# Mutations in a minibinder against the cytochrome bc1 Rieske subunit

The target is the Rieske iron-sulfur subunit of the cytochrome bc1 complex from Actinomycetota.

Target sequence: MDDARELTRRTAIALGGAGALVLAGCAPGGDGAGESSGGSGDSGSGPTPSAAAGEDVAALADIPVGGSISATIGDEPVLLAQPTAGDVVAFSAICTHQHCVVAPAGERFECPCHGSAFDAATGEVLNGPALEPLPSVAVTVDGDRVVTS

Starting binder sequence: SLYYRLPPEMRRFAREMQRLYREEIREFVERLRRGEASEEDKRRFLVGLMREVRERFREEFPGASPQELILFMRVMRAEFRKMLQ

In silico complex, binder last:
Amino acid sequence: MDDARELTRRTAIALGGAGALVLAGCAPGGDGAGESSGGSGDSGSGPTPSAAAGEDVAALADIPVGGSISATIGDEPVLLAQPTAGDVVAFSAICTHQHCVVAPAGERFECPCHGSAFDAATGEVLNGPALEPLPSVAVTVDGDRVVTS
Amino acid sequence: SLYYRLPPEMRRFAREMQRLYREEIREFVERLRRGEASEEDKRRFLVGLMREVRERFREEFPGASPQELILFMRVMRAEFRKMLQ
């Protein structure tokens, strides 16, 4: 039990890095639109959005432990949560009901349009009318910064 | 597969959750087949299952990291969606 839990925590940190899985480190190029290489991770790997690995998102210290903030990645609104110190998770802020922008509300995210609520740690629906979770966005902590991965 | 990225104890728990909800899911699938439930009803049903397994996971693994919880929830959603086909 103890060994499995310690390995699980270490594996989860690696999965956090692996959810970010060196795409941040392996994608030196990328741009916001075309092939205008800037040396940042603008390799255009996503289907439509061109956010690249390694893009700065927020300072870790700006995200309350046990809380959440709004941020942006490229032109896309996102939500950042820090459920435990040093563990940051990110989600699209676009409500899965009718595309209103969802706001942070501590341990939850709340959509102002029709009252959908989402768990800040998982993006899962807590209360409708939304029926789908908020899509995850890959991020990792690099020093005192939160970056895309 | 995402399932094999889970630690062994969480894989066992995922199988336990599948067994726990198997009959309820089977009954719902029969309603779908008879036209007594819609695709929107299926999505609402899945929201309920996911809420329940999140609560059970947190009770079983109170020290789990957020990344472990997210991975578990992704695994369970995929498995329940398969069972609901």
């Amino acid at each position: 039990m103890d060994d499995a839990r310690e390995l699980t925590r270490r594996t989860a940190i690696a999965l956090g890095g692996a959810g970010a899985l060196v795409l941040a480190g392996c994608a030196p190029g990328g741009d916001g639109a075309g092939e205008s290489s800037g040396g940042s991770g603008d390799s255009g790997s996503g289907p439509t959005p061109s956010a690249a690995a390694g893009e700065d998102v927020a300072a870790l210290a700006d995200i309350p432990v046990g809380g959440s903030i709004s941020a942006t990645i490229g032109d896309e609104p996102v939500l950042l949560a820090q459920p435990t110190a040093g563990d940051v998770v990110a989600f699209s802020a676009i409500c899965t009901h009718q595309h209103c922008v969802v706001a942070p509300a501590g341990e939850r995210f709340e959509c102002p349009c029709h009252g959908s609520a989402f768990d800040a740690a998982t993006g899962e629906v807590l209360n409708g009318p939304a029926l789908e979770p908020l899509p995850s966005v890959a991020v990792t902590v690099d020093g005192d910064r939160v970056v895309t991965s | 597969s995402l399932y094999y990225r889970l630690p062994p104890e969480m894989r066992r728990f995922a199988r336990e959750m599948q067994r726990l909800y198997r009959e309820e899911i089977r009954e719902f699938v029969e309603r779908l087949r008879r036209g007594e439930a819609s695709e929107e009803d299926k999505r609402r049903f899945l929201v309920g299952l996911m809420r329940e397994v999140r609560e059970r996971f947190r009770e079983e693994f109170p020290g789990a990291s957020p990344q472990e919880l997210i991975l578990f929830m992704r695994v369970m959603r995929a498995e329940f969606r398969k069972m609901l086909q």

All structures and changes in binding described here come from prediction, not measurement.

## p.Pro66Ala

Pro66, in the binder's third helix, rests against Pro83 and Asp87 in the target's loops. Relative to the starting design, p.Pro66Ala does not appreciably alter the predicted association. Ala66 only grazes those two residues and the target's Val89, so the closer fit of the proline ring appears dispensable. The starting design remains the baseline.

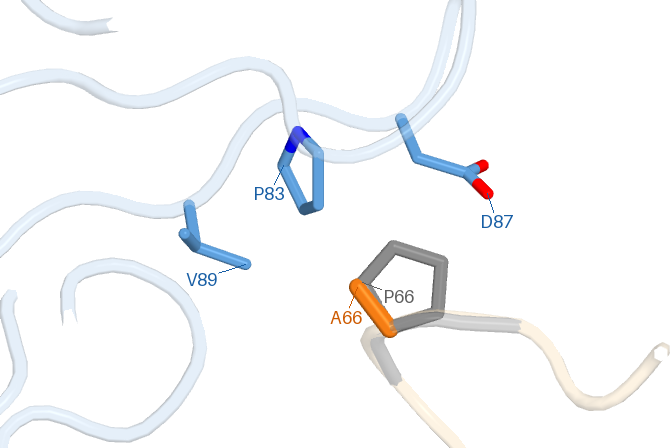
p.Pro66Ala beside target Pro83, Asp87 and Val89, with the old side chain in gray, the new one in orange and target residues in blue. In every panel, a dashed line is a polar contact in that particular model; the text follows the consensus of the predictions, so the two can differ.

## p.Glu68Lys

Glu68, also in the binder's third helix, has no lasting contact with the target. With p.Glu68Lys, the binder is predicted to bind more tightly. Lys68 finds no partner either, although the binder settles somewhat differently. The charge reversal might act through longer-range electrostatics with this acidic target, but the contacts offer no explanation. This mutant becomes the baseline.

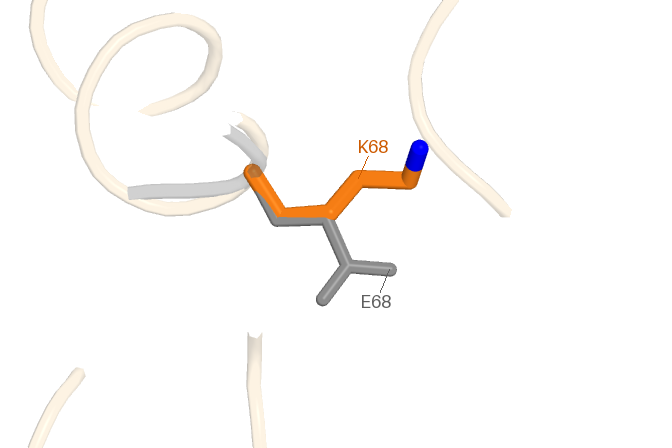
p.Glu68Lys, with no target residue near enough to be drawn.

## p.Glu24Ser

Glu24 lies in the binder's first helix and does not engage the target. The predicted affinity of the p.Glu24Ser mutant probably stays level with the baseline. The binder adopts a different pose, but Ser24 is likewise outside the interface, which may be why losing the charge matters little. The mutation is not kept.

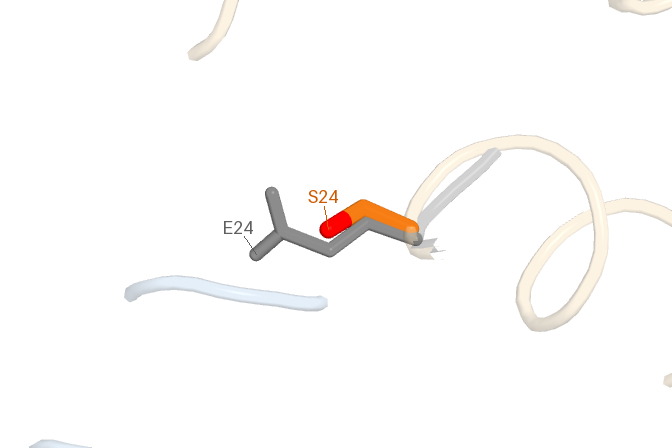
p.Glu24Ser, with no target residue in the vicinity.

## p.Met50Ile

Met50, in the binder's second helix, brushes the target's Glu124. When p.Met50Ile is introduced, modelled binding drops sharply. Ile50 actually makes fuller contact with Glu124, but the binder as a whole takes up a different pose. A shorter, β-branched side chain may be unable to fit where the flexible methionine does without disturbing the rest of the interface. Met50 is retained.

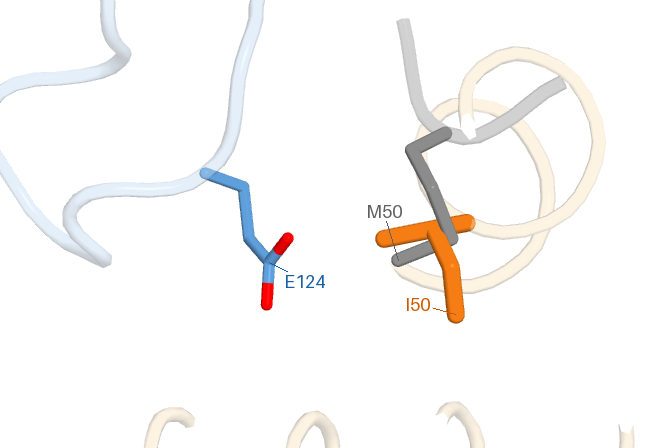
p.Met50Ile next to target Glu124.

## p.Ile70Leu

Ile70, in the binder's third helix, lies against the target's hydrophobic strand residues Val89 and Phe91. p.Ile70Leu is expected to improve binding. Leu70 contacts Phe91 and Thr122, and a shift in pose presses the binder's Met50 against target Glu124 and its Met73 against target Thr122. Leucine is similarly hydrophobic but branches farther from the backbone, which probably lets the helix seat better. The mutation joins Lys68 in the baseline.

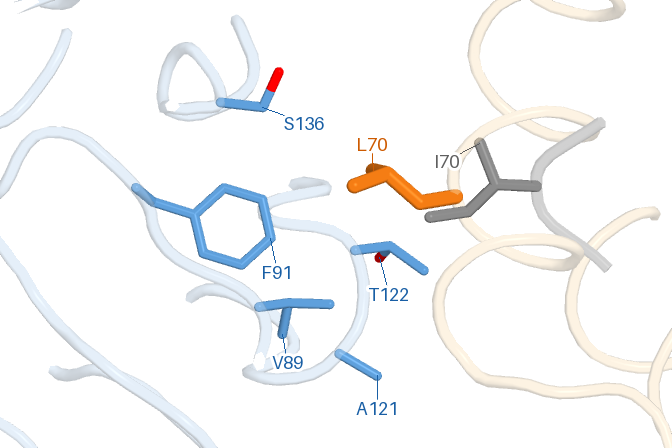
p.Ile70Leu among target Val89, Phe91, Ala121, Thr122 and Ser136.

## p.Tyr3Phe

Tyr3 sits in a loop at the binder's N terminus, with no persistent target contact. Relative to the baseline, p.Tyr3Phe leaves the computed association essentially unchanged. Phe3 also stays clear of the target, suggesting that the lost hydroxyl has no role at the interface. The baseline keeps tyrosine.

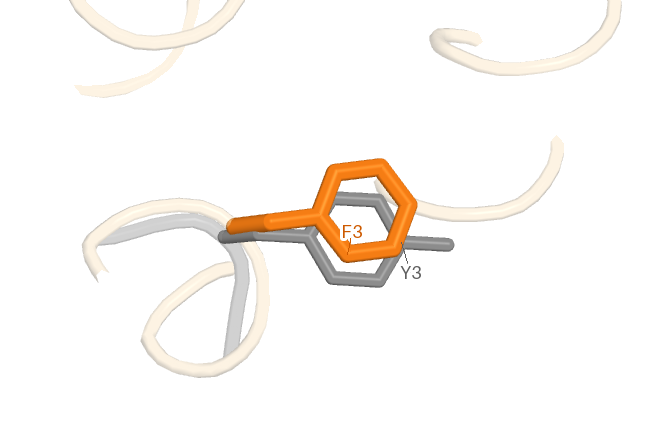
p.Tyr3Phe, with no target residue close enough to show.

## p.Arg74Gln

Arg74, one helical turn beyond the binder's Leu70, has no regular partner on the target. The binder carrying p.Arg74Gln is predicted to bind more tightly. Gln74 forms a hydrogen bond with Ser136 in a target loop. The shorter, neutral amide can both donate and accept hydrogen bonds, and it seems better matched to this small polar residue than the long arginine. Gln74 is added to the baseline.

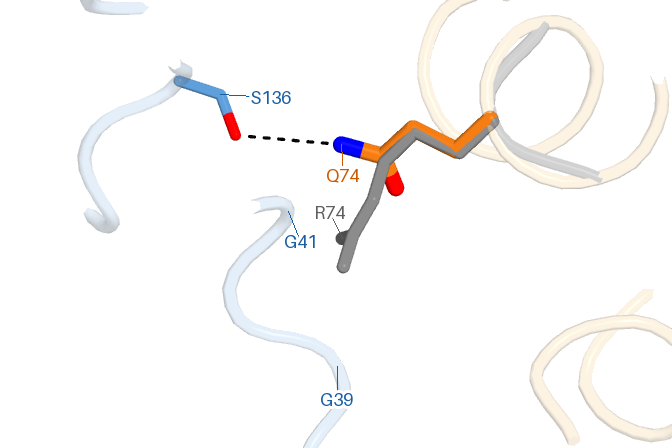
p.Arg74Gln with target Gly39, Gly41 and Ser136.

## p.Glu23Asn

Glu23, in the binder's first helix, lies outside the interface. In the prediction, the affinity of the p.Glu23Asn mutant stays about level with the baseline. Asn23 gains no contact. As at position 24, removing an acid has little effect, so a more positive net charge does not seem sufficient in itself. Glu23 stays.

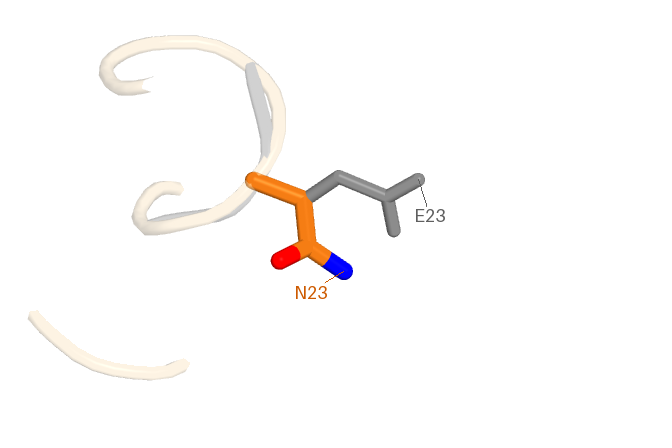
p.Glu23Asn, with no target residue nearby.

## p.Glu52Gln

Glu52 belongs to the binder's second helix and makes no sustained contact with the target. With p.Glu52Gln in place, binding holds steady in the model. Gln52 is similar in size, lacks the charge and forms no stable interaction, so there is apparently little to gain or lose. The baseline is unchanged.

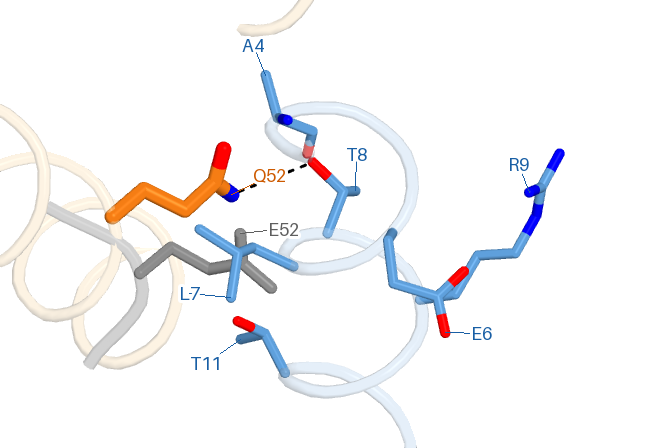
p.Glu52Gln with target Ala4, Glu6, Leu7, Thr8, Arg9 and Thr11.

## p.Leu70Gln

The binder's Leu70 nestles against the target's Phe91 and Thr122. p.Leu70Gln is expected to weaken binding greatly. Gln70 still meets Phe91 but loses Thr122, and the hydrogen bond from binder Gln74 to target Ser136 disappears. A polar amide is probably costly to bury on this largely nonpolar patch, and the accompanying shift appears to pull the neighboring turn away from its partner. Leu70 is retained.

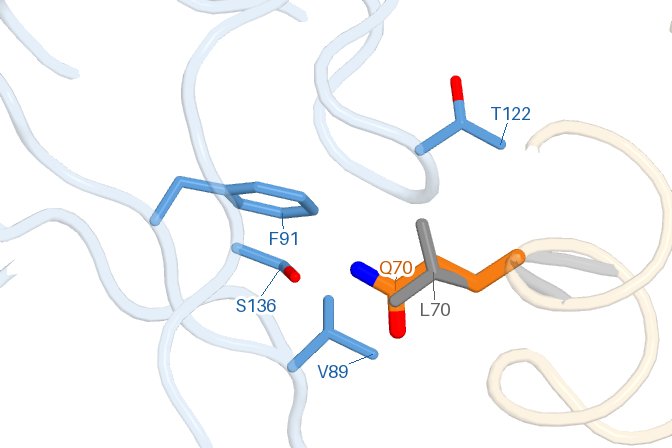
p.Leu70Gln among target Val89, Phe91, Thr122 and Ser136.

## p.Leu71Trp

Leu71, the next residue along the binder's third helix, has no consistent contact with the target. Relative to the baseline, p.Leu71Trp weakens the predicted association. Trp71 makes no stable contact either, so the interface does not account for the loss. The bulky indole may disturb the binder's own packing beside Leu70. The mutant is discarded.

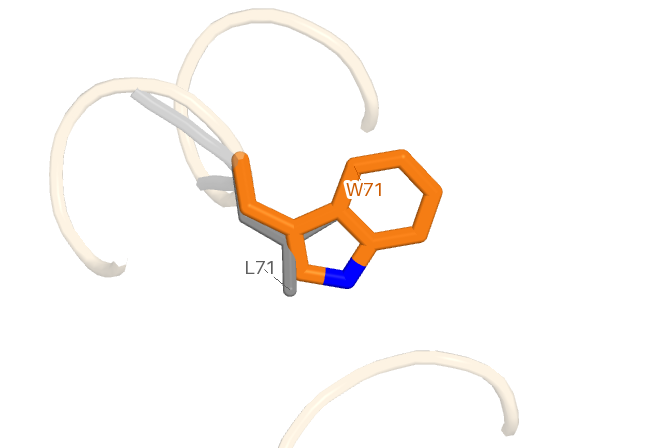
p.Leu71Trp, with no target residue within drawing range.

## p.Met50Asn

In the current baseline, the binder's Met50 lies firmly against the target's Glu124. The p.Met50Asn mutant is predicted to bind more loosely. Asn50 only skims Glu124, and the binder again adopts a different pose. Since both a nonpolar and a polar replacement fare worse, methionine's length and flexibility probably matter more than hydrophobicity alone. Met50 remains.

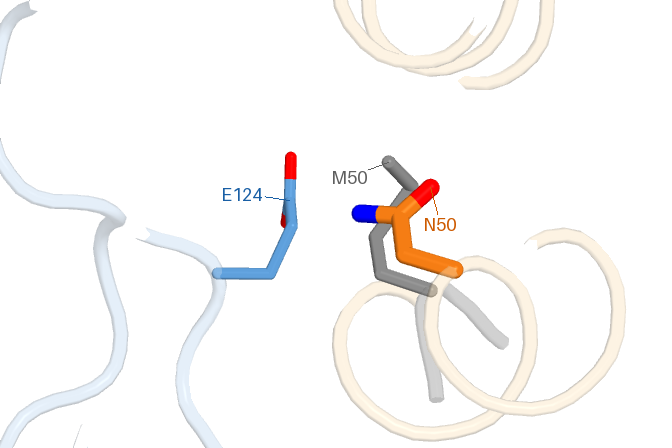
p.Met50Asn next to target Glu124.

## p.Leu71Met

The binder's Leu71 still has no regular target partner. The computed affinity of the p.Leu71Met mutant probably stays level with the baseline. Met71 adds no lasting contact. Tolerance of this flexible, roughly leucine-sized residue fits the idea that tryptophan is too bulky here. The baseline keeps leucine.

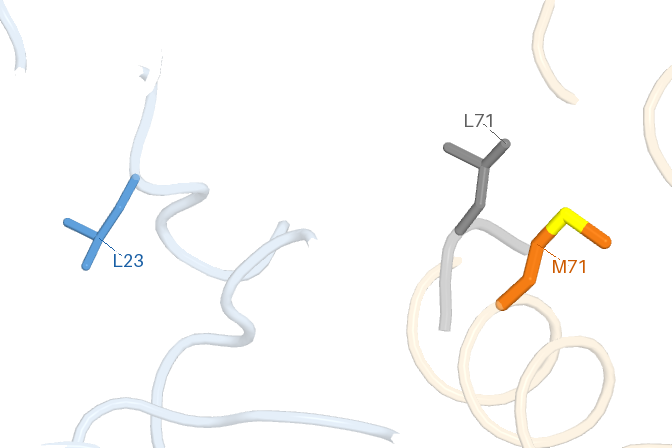
p.Leu71Met with target Leu23.

## p.Glu9Val

Glu9, early in the binder's first helix, forms no stable interaction with the target. After p.Glu9Val, modelled binding holds steady. Val9 finds no durable contact, so the added hydrophobic surface presumably goes unused. The mutation is not carried forward.

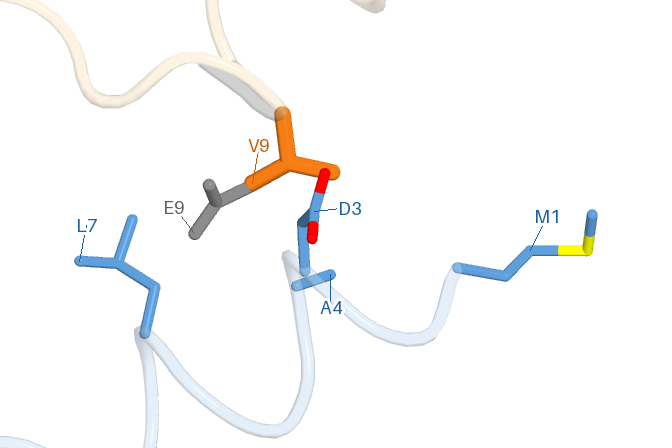
p.Glu9Val with target Met1, Asp3, Ala4 and Leu7.

## p.Arg51Pro

Arg51, in the binder's second helix, forms a hydrogen bond to the backbone of the target's Leu126. p.Arg51Pro is expected to improve binding. Pro51 itself has no lasting target contact. As the pose adjusts, the binder's Arg77 gains a hydrogen bond to the backbone of target Leu131, while binder Arg54 and Met73 lose their packing against target Asp119 and Glu124, respectively.

Proline lacks a backbone amide hydrogen and usually bends or destabilizes a helix. A small bend might seat the binder more favorably here, but the exchange of contacts does not clearly explain the gain. Pro51 enters the baseline.

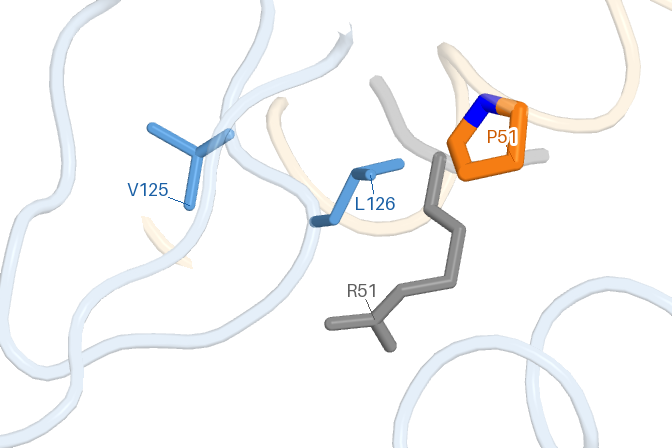
p.Arg51Pro beside target Val125 and Leu126.

## p.Glu52Asp

Now following a proline, the binder's Glu52 lightly touches the target's Thr8 and Arg9. Relative to the baseline, p.Glu52Asp makes little difference to the predicted association. The shorter Asp52 keeps the charge but loses those glancing contacts, which suggests that they contribute little. Glu52 stays.

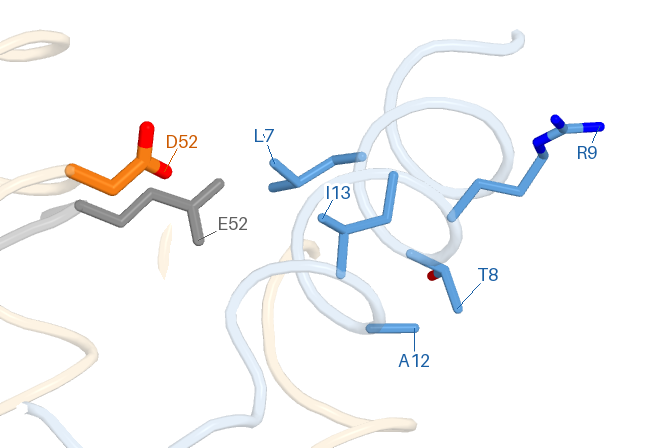
p.Glu52Asp with target Leu7, Thr8, Arg9, Ala12 and Ile13.

## p.Glu52Lys

This mutant starts from the same marginal contact between binder Glu52 and target Thr8 and Arg9. With p.Glu52Lys, the binder is predicted to bind about as tightly as the baseline. Lys52 holds no contact with the target. Acidic, neutral and basic residues all behave alike here, so charge at this position appears unimportant. The mutation is not adopted.

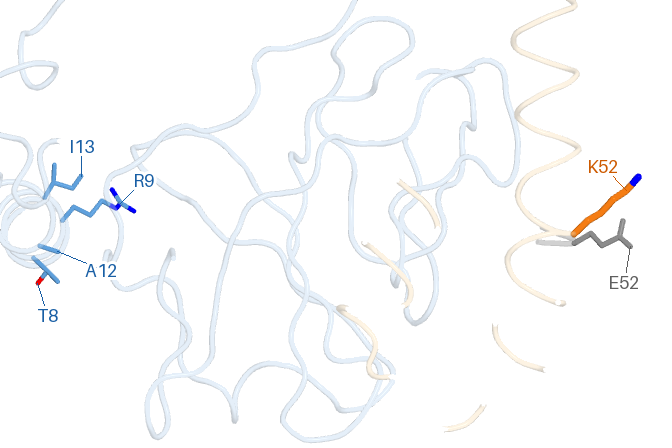
p.Glu52Lys with target Thr8, Arg9, Ala12 and Ile13.

## p.Arg51Pro + p.Glu68Lys + p.Ile70Leu + p.Arg74Gln

The best design overall carries these four mutations. It is predicted to bind far better than the starting design, and its interface is modelled with confidence.

Final binder sequence: SLYYRLPPEMRRFAREMQRLYREEIREFVERLRRGEASEEDKRRFLVGLMPEVRERFREEFPGASPQKLLLFMQVMRAEFRKMLQ

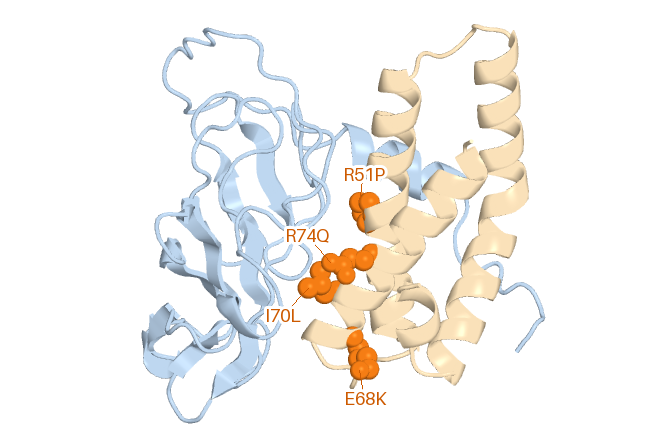
The final complex, with the target in pale blue, the binder in pale orange and the side chains that differ from the start as orange spheres.

## What the predictions favor against this target

The binder's second and third helices carry the interface. At position 70, the predictions favor a hydrophobic side chain, leucine over isoleucine, which in the final model covers target Val89, Phe91 and Thr122. Binder Leu69 and Met73 also rest on Thr122. A neutral amide at position 74 is favored for hydrogen bonding to target Ser136, and long, flexible methionine at position 50 for lying against target Glu124.

Other contacts in the final model are untested by mutation. Binder Val47 meets target Val125 and Leu131, and binder Glu40, Arg43 and Arg44 also flank Leu131. Arginines pair with the target's acids: Arg54 with Asp119, Arg77 with Glu124 and Glu132, and Arg81 with Glu132. Arg77 additionally contacts target Pro133 and the Leu131 backbone. Binder Glu60 forms a salt bridge with target Arg5, and binder Gln67 a hydrogen bond with the backbone of target Val88.

Lys68 and Pro51 are favored without steady contacts of their own, so they may not transfer to other scaffolds. The substitutions tried at binder positions 3, 9, 23, 24, 52 and 66 make little predicted difference. The predictions argue against polar glutamine at position 70, shorter isoleucine or asparagine at position 50, and bulky tryptophan at position 71.